Mutating an antibody Fv against a stress-response A/B barrel protein

The target is a stress-response A/B barrel domain-containing protein from Actinomycetes.

Target sequence: MSVLHNVLIRWAPETPAAHRDRARGIARGLAQRIVGIEWLVEGPSVSPEGLEDGFDYALSMSFTDEAARDNYLPHPAHQELVALFADGAIEKVVVYDLVA

Starting antibody Fv, numbered sequentially along each chain: VH: EVQLVQSGAEVKKPGSSVKVSCKASGGTSGYYVISWVRQAPGQGLEWMGGIQNIGGATNYAQKFQGRVTITADESTSTAYMELSSLRSEDTAVYYCARRDVFETESLSWGQGTLVTVSS VL: NFMLTQPHSVSESPGKTVTISCTRSSGSDDFFSVYWYQQRPGSAPTTVIYRGSKRPSGVPDRFSGSIDSSSNSASLTISGLKTEDEADYYCQSYDSDSITLVFGGGTKLTVL

This is the structural model for those sequences.
Amino acid sequence: MSVLHNVLIRWAPETPAAHRDRARGIARGLAQRIVGIEWLVEGPSVSPEGLEDGFDYALSMSFTDEAARDNYLPHPAHQELVALFADGAIEKVVVYDLVA
Amino acid sequence: EVQLVQSGAEVKKPGSSVKVSCKASGGTSGYYVISWVRQAPGQGLEWMGGIQNIGGATNYAQKFQGRVTITADESTSTAYMELSSLRSEDTAVYYCARRDVFETESLSWGQGTLVTVSS
Amino acid sequence: NFMLTQPHSVSESPGKTVTISCTRSSGSDDFFSVYWYQQRPGSAPTTVIYRGSKRPSGVPDRFSGSIDSSSNSASLTISGLKTEDEADYYCQSYDSDSITLVFGGGTKLTVL
Repeated sequence: MSVLHNVLIRWAPETPAAHRDRARGIARGLAQRIVGIEWLVEGPSVSPEGLEDGFDYALSMSFTDEAARDNYLPHPAHQELVALFADGAIEKVVVYDLVA
Repeated sequence: EVQLVQSGAEVKKPGSSVKVSCKASGGTSGYYVISWVRQAPGQGLEWMGGIQNIGGATNYAQKFQGRVTITADESTSTAYMELSSLRSEDTAVYYCARRDVFETESLSWGQGTLVTVSS
Repeated sequence: NFMLTQPHSVSESPGKTVTISCTRSSGSDDFFSVYWYQQRPGSAPTTVIYRGSKRPSGVPDRFSGSIDSSSNSASLTISGLKTEDEADYYCQSYDSDSITLVFGGGTKLTVL
């Protein structure tokens, strides 16, 4: 059963646009570097409802199963992305996984 | 917030090993790193390495590569640092510190563990 | 793969203002995330500034931080100095390329 992994991010206001772009570049490349990602999308909200609560970036992906999702977490490509978040670039994150 | 409690002081002989523990209480689940930082008498803070709670990925300072092993037990919320082949220059206070990757205010330091290496 | 350089010591009189600098030797990214720690003798470090300019709860507002990315420099400023501010101060940043913490060499603040 596929696992949908959804990550909502509120950038810290101090985070430069270049730093955000670097993180997005790594995020867009994850599906090519990590086995078990079926699809991946990322980007800003396009919702007309205005209910983002300050979250201004989303990263969503589908894994073939729970094991693929579990192998993603420690994967070196994912760790590169986490490193760009760990230096104070992120004000808040929400992670929500569900079975599809 | 998170409280970090370290194991007690140790006296060791050169050539032996030491294993220091760091137990966390409180705090929220999430992505965090436990770092180990030491401070020799009269010296500054020196990062030794760290471990991520999810997946257990470790990274070590080049100076300590091959002598330091950092591990964690999620069931007890405890991280460990083991330093082998001890020398007198390893006499220091060893700190653990927790940094939550996505919650930048959650920076916590343990109380420190004095390790004395003497013949 | 960078170093953080701080002055070895600074001193100033009670009631005055002191600024402690922290300069990054190199870096491909903007310098924007710096932490400052206070350490009194015999004690563990405590955070006084995070993310360049933010204060944790309980830290007096006379502690302030700033970053000048164009000069690869960060500053800790302590106004209205008190004798209790006498301590060692460390800056710290991340090297996101190597996933390592980098500490400055530390600055001893003497309040005379």

Every structure and every change in binding described here is computed, and none has been measured.

The heavy Q52F + light S96T mutant is predicted to bind the target about as well as the starting design, our first parent sequence. Heavy Gln52 rests against target Gln79, whereas phenylalanine meets Ala83 instead. Light Ser96 only grazes the target, while threonine touches its His19 and makes a backbone hydrogen bond to its Arg22. Heavy Arg99 also gains a salt bridge to target Asp87. The added contacts bring no clear benefit, and the parent stays.

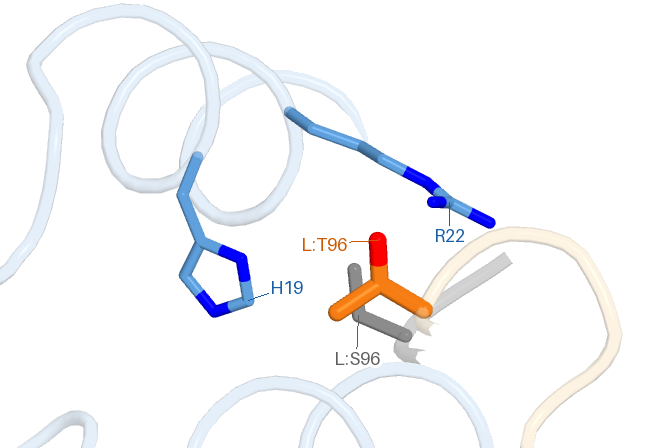
Light S96T beside target His19 and Arg22, with the old binder laid onto the new pose, the old side chain gray, the new one orange and target residues blue. Each close-up shows one of several predicted models, with close polar atoms joined by dashes; a bond that most other predictions lack is treated as absent in the text.

Light Y94I + light I99V is predicted to disfavor complex formation. Light position 94 still contacts target Asp87, but valine at 99, one carbon shorter than isoleucine, loses target Ala83. Either the shorter reach or the missing tyrosine ring could be responsible. Neither mutation is kept.

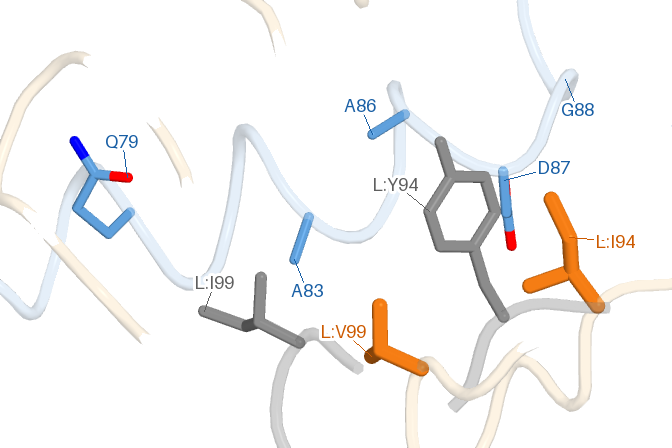
Light Y94I + light I99V with target Gln79, Ala83, Ala86, Asp87 and Gly88.

With light D29E + light Y94R, the binder is expected to associate about as readily as the parent sequence. Light Arg94 forms a salt bridge with target Asp87 and a hydrogen bond to the backbone of Ala83. However, the pose shifts: light positions 29 and 97 lose their salt bridges to target Arg22, light Asp30 takes one up, and light Phe32 leaves target Thr15 and Pro16. Gains and losses appear to cancel, and the parent is retained.

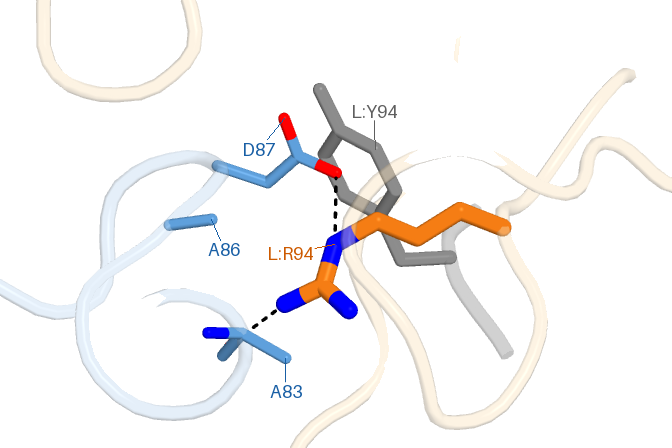
Light Y94R with target Ala83, Ala86 and Asp87.

If the binder acquires light D29E + light S96P + light I99R, the modelled complex becomes more stable. Light Glu29 keeps the salt bridge to target Arg22 and also hydrogen bonds to His19. It had no steady contact in the previous mutant, so its extra length seems useful only in a suitable setting. Light Pro96 lays its nonpolar ring against target Leu84, and the long light Arg99 spans target Gln79 as well as Ala83. Heavy Arg99 gains a salt bridge to target Asp87. No single mutation can be credited, and all three enter the parent sequence.

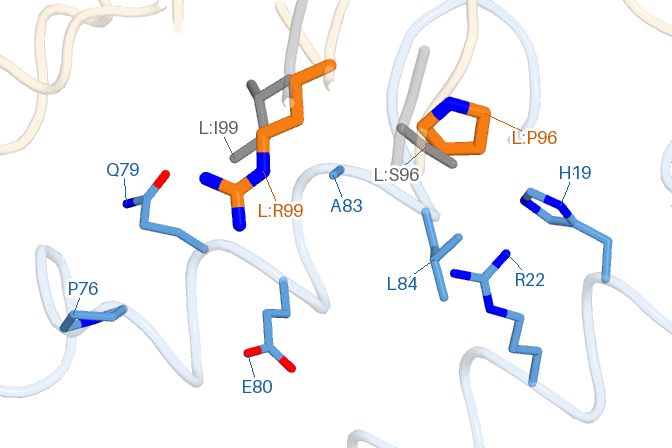
Light S96P + light I99R with target residues including His19, Arg22, Gln79, Ala83 and Leu84.

The heavy G55W + light D30L mutant is predicted to bind worse than this new parent. Where glycine hardly reached the target, heavy Trp55 covers its Leu73, His78 and Val82. Meanwhile heavy Tyr31 stops packing against target His78 and heavy Ile54 loses target Leu73, so the bulky ring may simply displace its neighbors. Light Leu30 touches target Pro16 just as aspartate did. Both mutations are dropped.

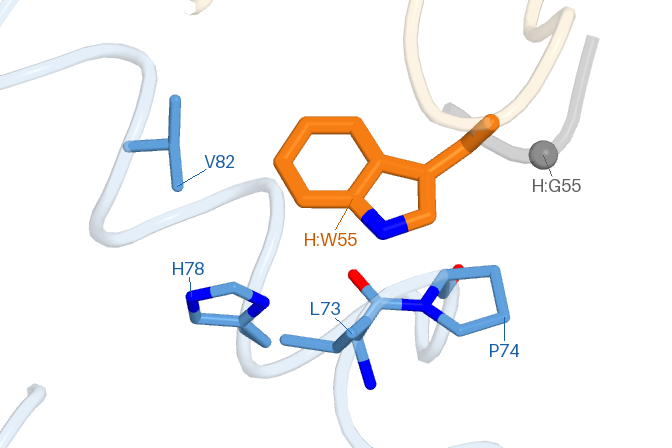
Heavy G55W with target Leu73, Pro74, His78 and Val82.

Heavy Q52E + light D30G + light Y94L is computed to disfavor complex formation strongly. Heavy Glu52 loses the hydrogen bond that glutamine makes to target Gln79 in the current parent, perhaps because a carboxylate cannot donate one. Light Gly30 has no side chain to offer target Pro16, and light Leu94 keeps target Asp87 but loses Ala86. Light Glu29 also loses its hydrogen bond to target His19. These scattered losses probably add up, and the parent stands.

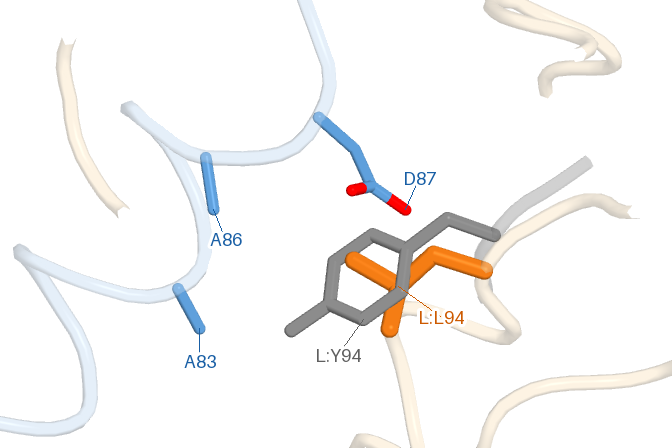
Light Y94L with target Ala83, Ala86 and Asp87.

A binder carrying heavy Y31R + light P96L is expected to associate less readily than the parent sequence. Heavy Arg31 preserves the hydrogen bond to the backbone of target Leu73 and adds one to Gln79, but gives up tyrosine's packing and hydrogen bond with target His78. Light Leu96 still meets target Leu84, though it lacks proline's restraint on the loop backbone. Either change could be costly, and neither is carried forward.

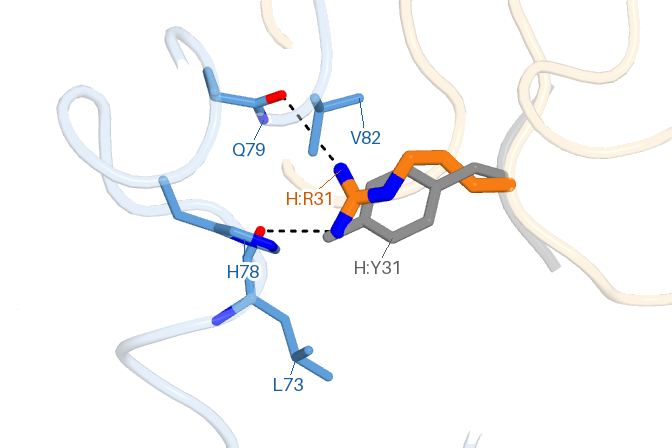
Heavy Y31R with target Leu73, His78, Gln79 and Val82.

Should the binder acquire light E29D + light S33G + light R99I, the predicted complex is less stable. Two of these are reversions: light Asp29 loses target His19 and Arg22, and light Ile99 holds target Ala83 without reaching Gln79. Light Gly33 removes a hydrogen bond to the backbone of target Asp87. The result fits a preference for the longer side chains at 29 and 99, without isolating it. The parent is unchanged.

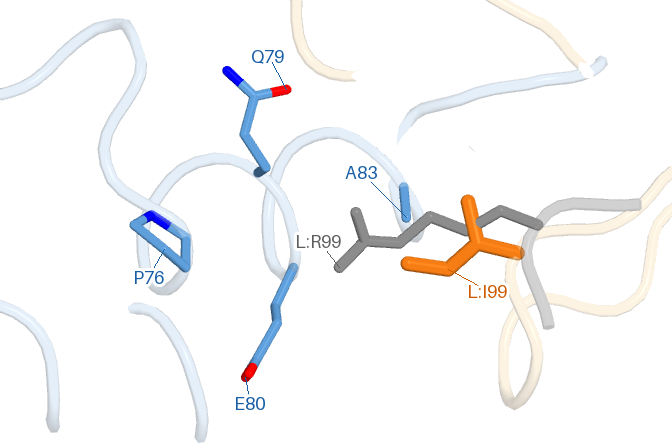
Light R99I with target Pro76, Gln79, Glu80 and Ala83.

The heavy F102Y + heavy T104S + light S33G mutant is predicted to bind the target better. Heavy Tyr102 lies against target Phe85, Ile90 and Val93, a hydrophobic patch where the parent's phenylalanine meets only Phe85 and Val93. Heavy Ser104 gives up only marginal contacts, and heavy Tyr31 gains a hydrogen bond to target Gln79. Light Gly33 again loses the bond to target Asp87, which therefore seems dispensable here. Fuller coverage of the patch is one possible reason for the gain. This mutant becomes the parent sequence.

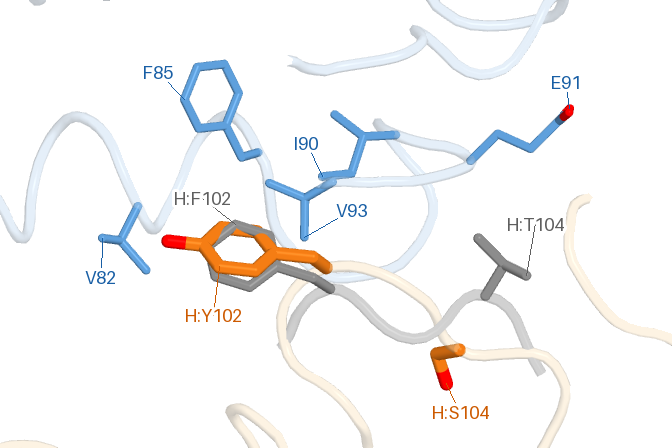
Heavy F102Y + heavy T104S with target Val82, Phe85, Ile90, Glu91 and Val93.

Heavy Y31S + heavy Q52S + heavy V101F is expected to disfavor complex formation. Both serines appear too short to reach the target, so two side-chain hydrogen bonds to its Gln79 disappear, along with tyrosine's contact with its Val82. Heavy Phe101 keeps target Ala86 but loses a backbone-to-backbone hydrogen bond with Asp87. Heavy Ile54 picks up target Gln79 and Val82, apparently without making up the difference. The mutant is set aside.

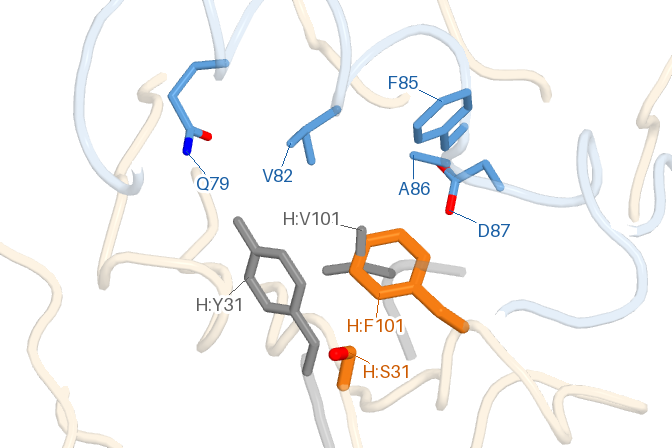
Heavy V101F + heavy Y31S with target Gln79, Val82, Phe85, Ala86 and Asp87.

With heavy R99G + heavy Y102F + heavy E103D, the binder is predicted to associate about as readily as the parent sequence. Two salt bridges vanish, heavy Arg99 to target Asp87 and heavy Glu103 to target Lys92. Heavy Phe102 keeps the hydrophobic patch and adds target Val82. That packing may compensate, or the bridges may be worth little, since charges must shed water to pair. The parent stays.

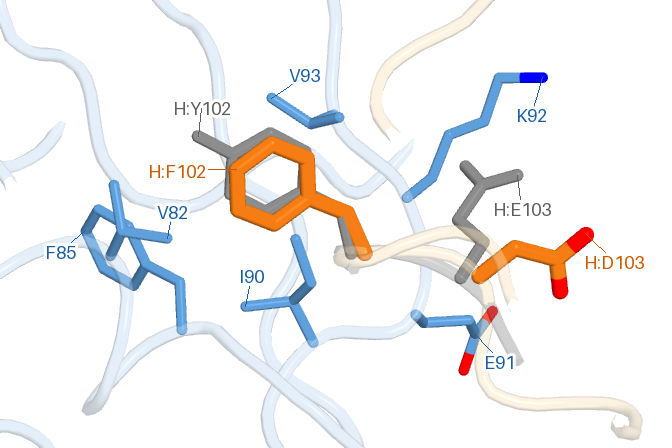
Heavy Y102F + heavy E103D with target residues including Val82, Phe85, Ile90, Lys92 and Val93.

If the binder takes on heavy R99F + light R51K + light D97I, the modelled complex is far less stable. Light Arg51 bridges target Glu14 and Glu91, and lysine keeps neither despite its equal charge, possibly because it lacks arginine's broad guanidinium group. Light Ile97 cannot pair with target Arg22, and heavy Phe99 touches target Asp87 without a salt bridge. Because the previous mutant tolerated losing that last bridge, suspicion falls on the light mutations, although the new ring may also fit poorly. None is kept.

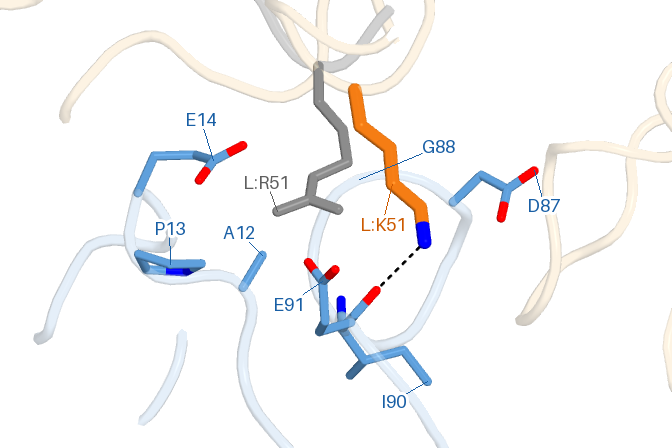
Light R51K with target residues including Ala12, Glu14, Gly88, Ile90 and Glu91.

The heavy Y102N + light Y35N mutant is predicted to bind better than the parent sequence. Heavy Asn102 leaves target Phe85 and Ile90, sits against Lys92 and Val93, and hydrogen bonds to the Val93 backbone. A small amide suits the exposed backbone of a strand, which may offset the lost ring. Light position 35 only brushes the target before and after. Elsewhere, heavy Tyr31 moves from target Gln79 and Val82 to Val93, the heavy Ile54 backbone bonds to target Gln79, and light Gln92 bonds to target Asp87. The gain may lie in this wider rearrangement, and both mutations join the parent sequence.

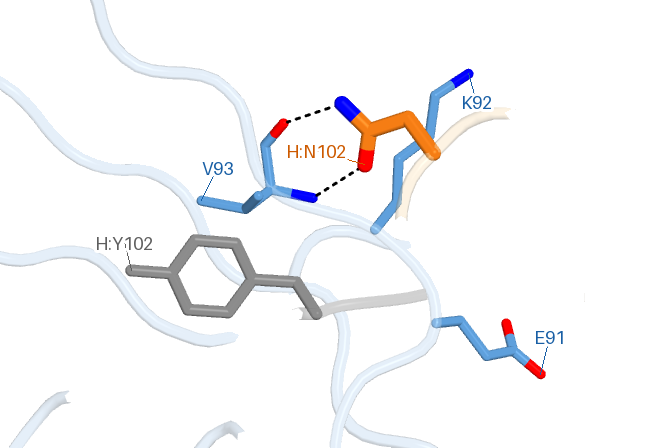
Heavy Y102N with target Glu91, Lys92 and Val93, the old binder laid onto the new pose.

Heavy Y31R + heavy R99G is predicted to disfavor complex formation strongly. In the parent, heavy Tyr31 contacts target Val93, while heavy Arg99 only skims the surface. The mutant cannot be placed reliably on the target, so its contacts cannot explain the result. Heavy R99G appeared earlier in a neutral mutant and heavy Y31R in an unfavorable one, which tentatively points to the tyrosine. The parent is retained.

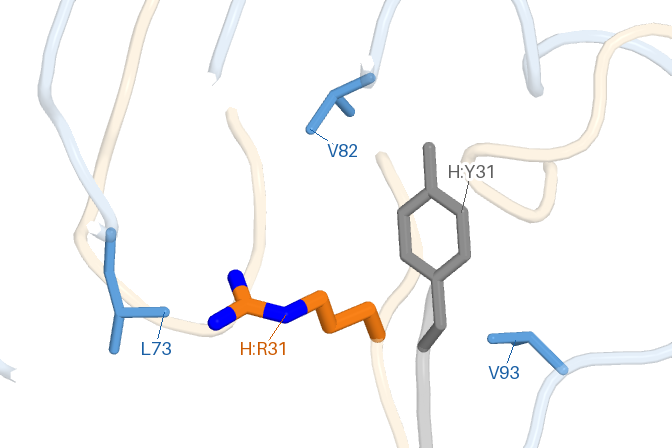
Heavy Y31R with target Leu73, Val82 and Val93, the mutant laid onto the earlier design's pose.

A binder with heavy G55Y + light D30W + light R99Y is expected to associate far less readily than the parent sequence. In the parent, heavy Gly55 lies near target Leu73, Pro74 and Gln79, light Asp30 touches target Pro16, and light Arg99 spans target Gln79 and Ala83. Three large rings may crowd the interface, but with no trustworthy pose this remains a guess. The mutations are discarded.

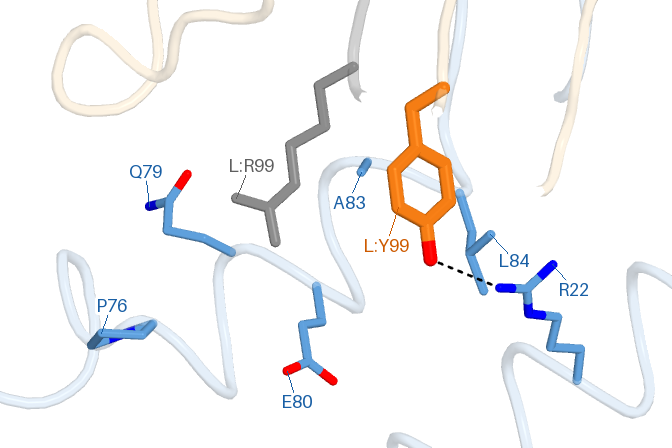
Light R99Y with target Arg22, Pro76, Gln79, Glu80, Ala83 and Leu84.

The best design overall carries heavy F102N + T104S and light D29E + S33G + Y35N + S96P + I99R. It is predicted to bind far better than the starting design, and its interface is modelled with confidence.

Final sequence: VH: EVQLVQSGAEVKKPGSSVKVSCKASGGTSGYYVISWVRQAPGQGLEWMGGIQNIGGATNYAQKFQGRVTITADESTSTAYMELSSLRSEDTAVYYCARRDVNESESLSWGQGTLVTVSS VL: NFMLTQPHSVSESPGKTVTISCTRSSGSEDFFGVNWYQQRPGSAPTTVIYRGSKRPSGVPDRFSGSIDSSSNSASLTISGLKTEDEADYYCQSYDPDSRTLVFGGGTKLTVL

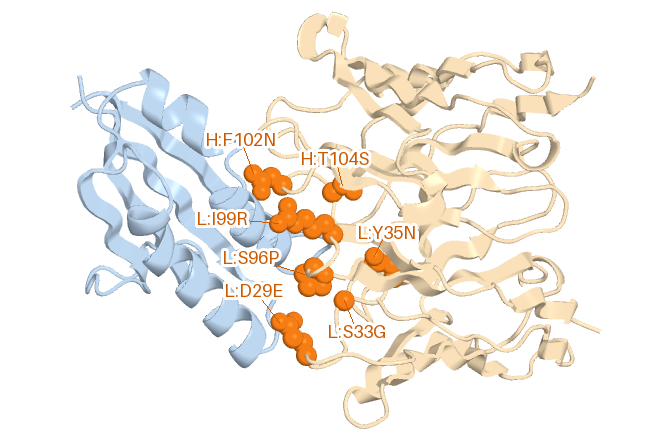
The whole final complex, with the target pale blue, the binder pale orange and side chains that differ from the start as orange spheres.

The predictions favor a light chain that matches the target's charges: Glu29 and Asp97 facing target Arg22, with Glu29 also reaching His19, and Arg51 between target Glu14 and Glu91. Packing surrounds these pairs, with light Phe32 against target Thr15, Pro16, His19 and Ala89, light Tyr94 against target Ala86 and Asp87, light Pro96 against target Leu84, and a long light Arg99 across target Gln79 and Ala83.

On the heavy chain, they favor tyrosine at 31, hydrogen bonds to target Gln79 from Gln52 and the Ile54 backbone, a compact valine at 101, and, alongside light Asn35, a small amide at 102 that bonds to the backbone of target Val93. Since the mutations always come in groups, each positional preference is an inference. The predictions argue against large rings at heavy 55, replacing heavy Tyr31 or light Asp30, shortening light 99, and stripping several light-chain salt bridges together. A new contact seems most useful when it does not cost the neighboring residues theirs.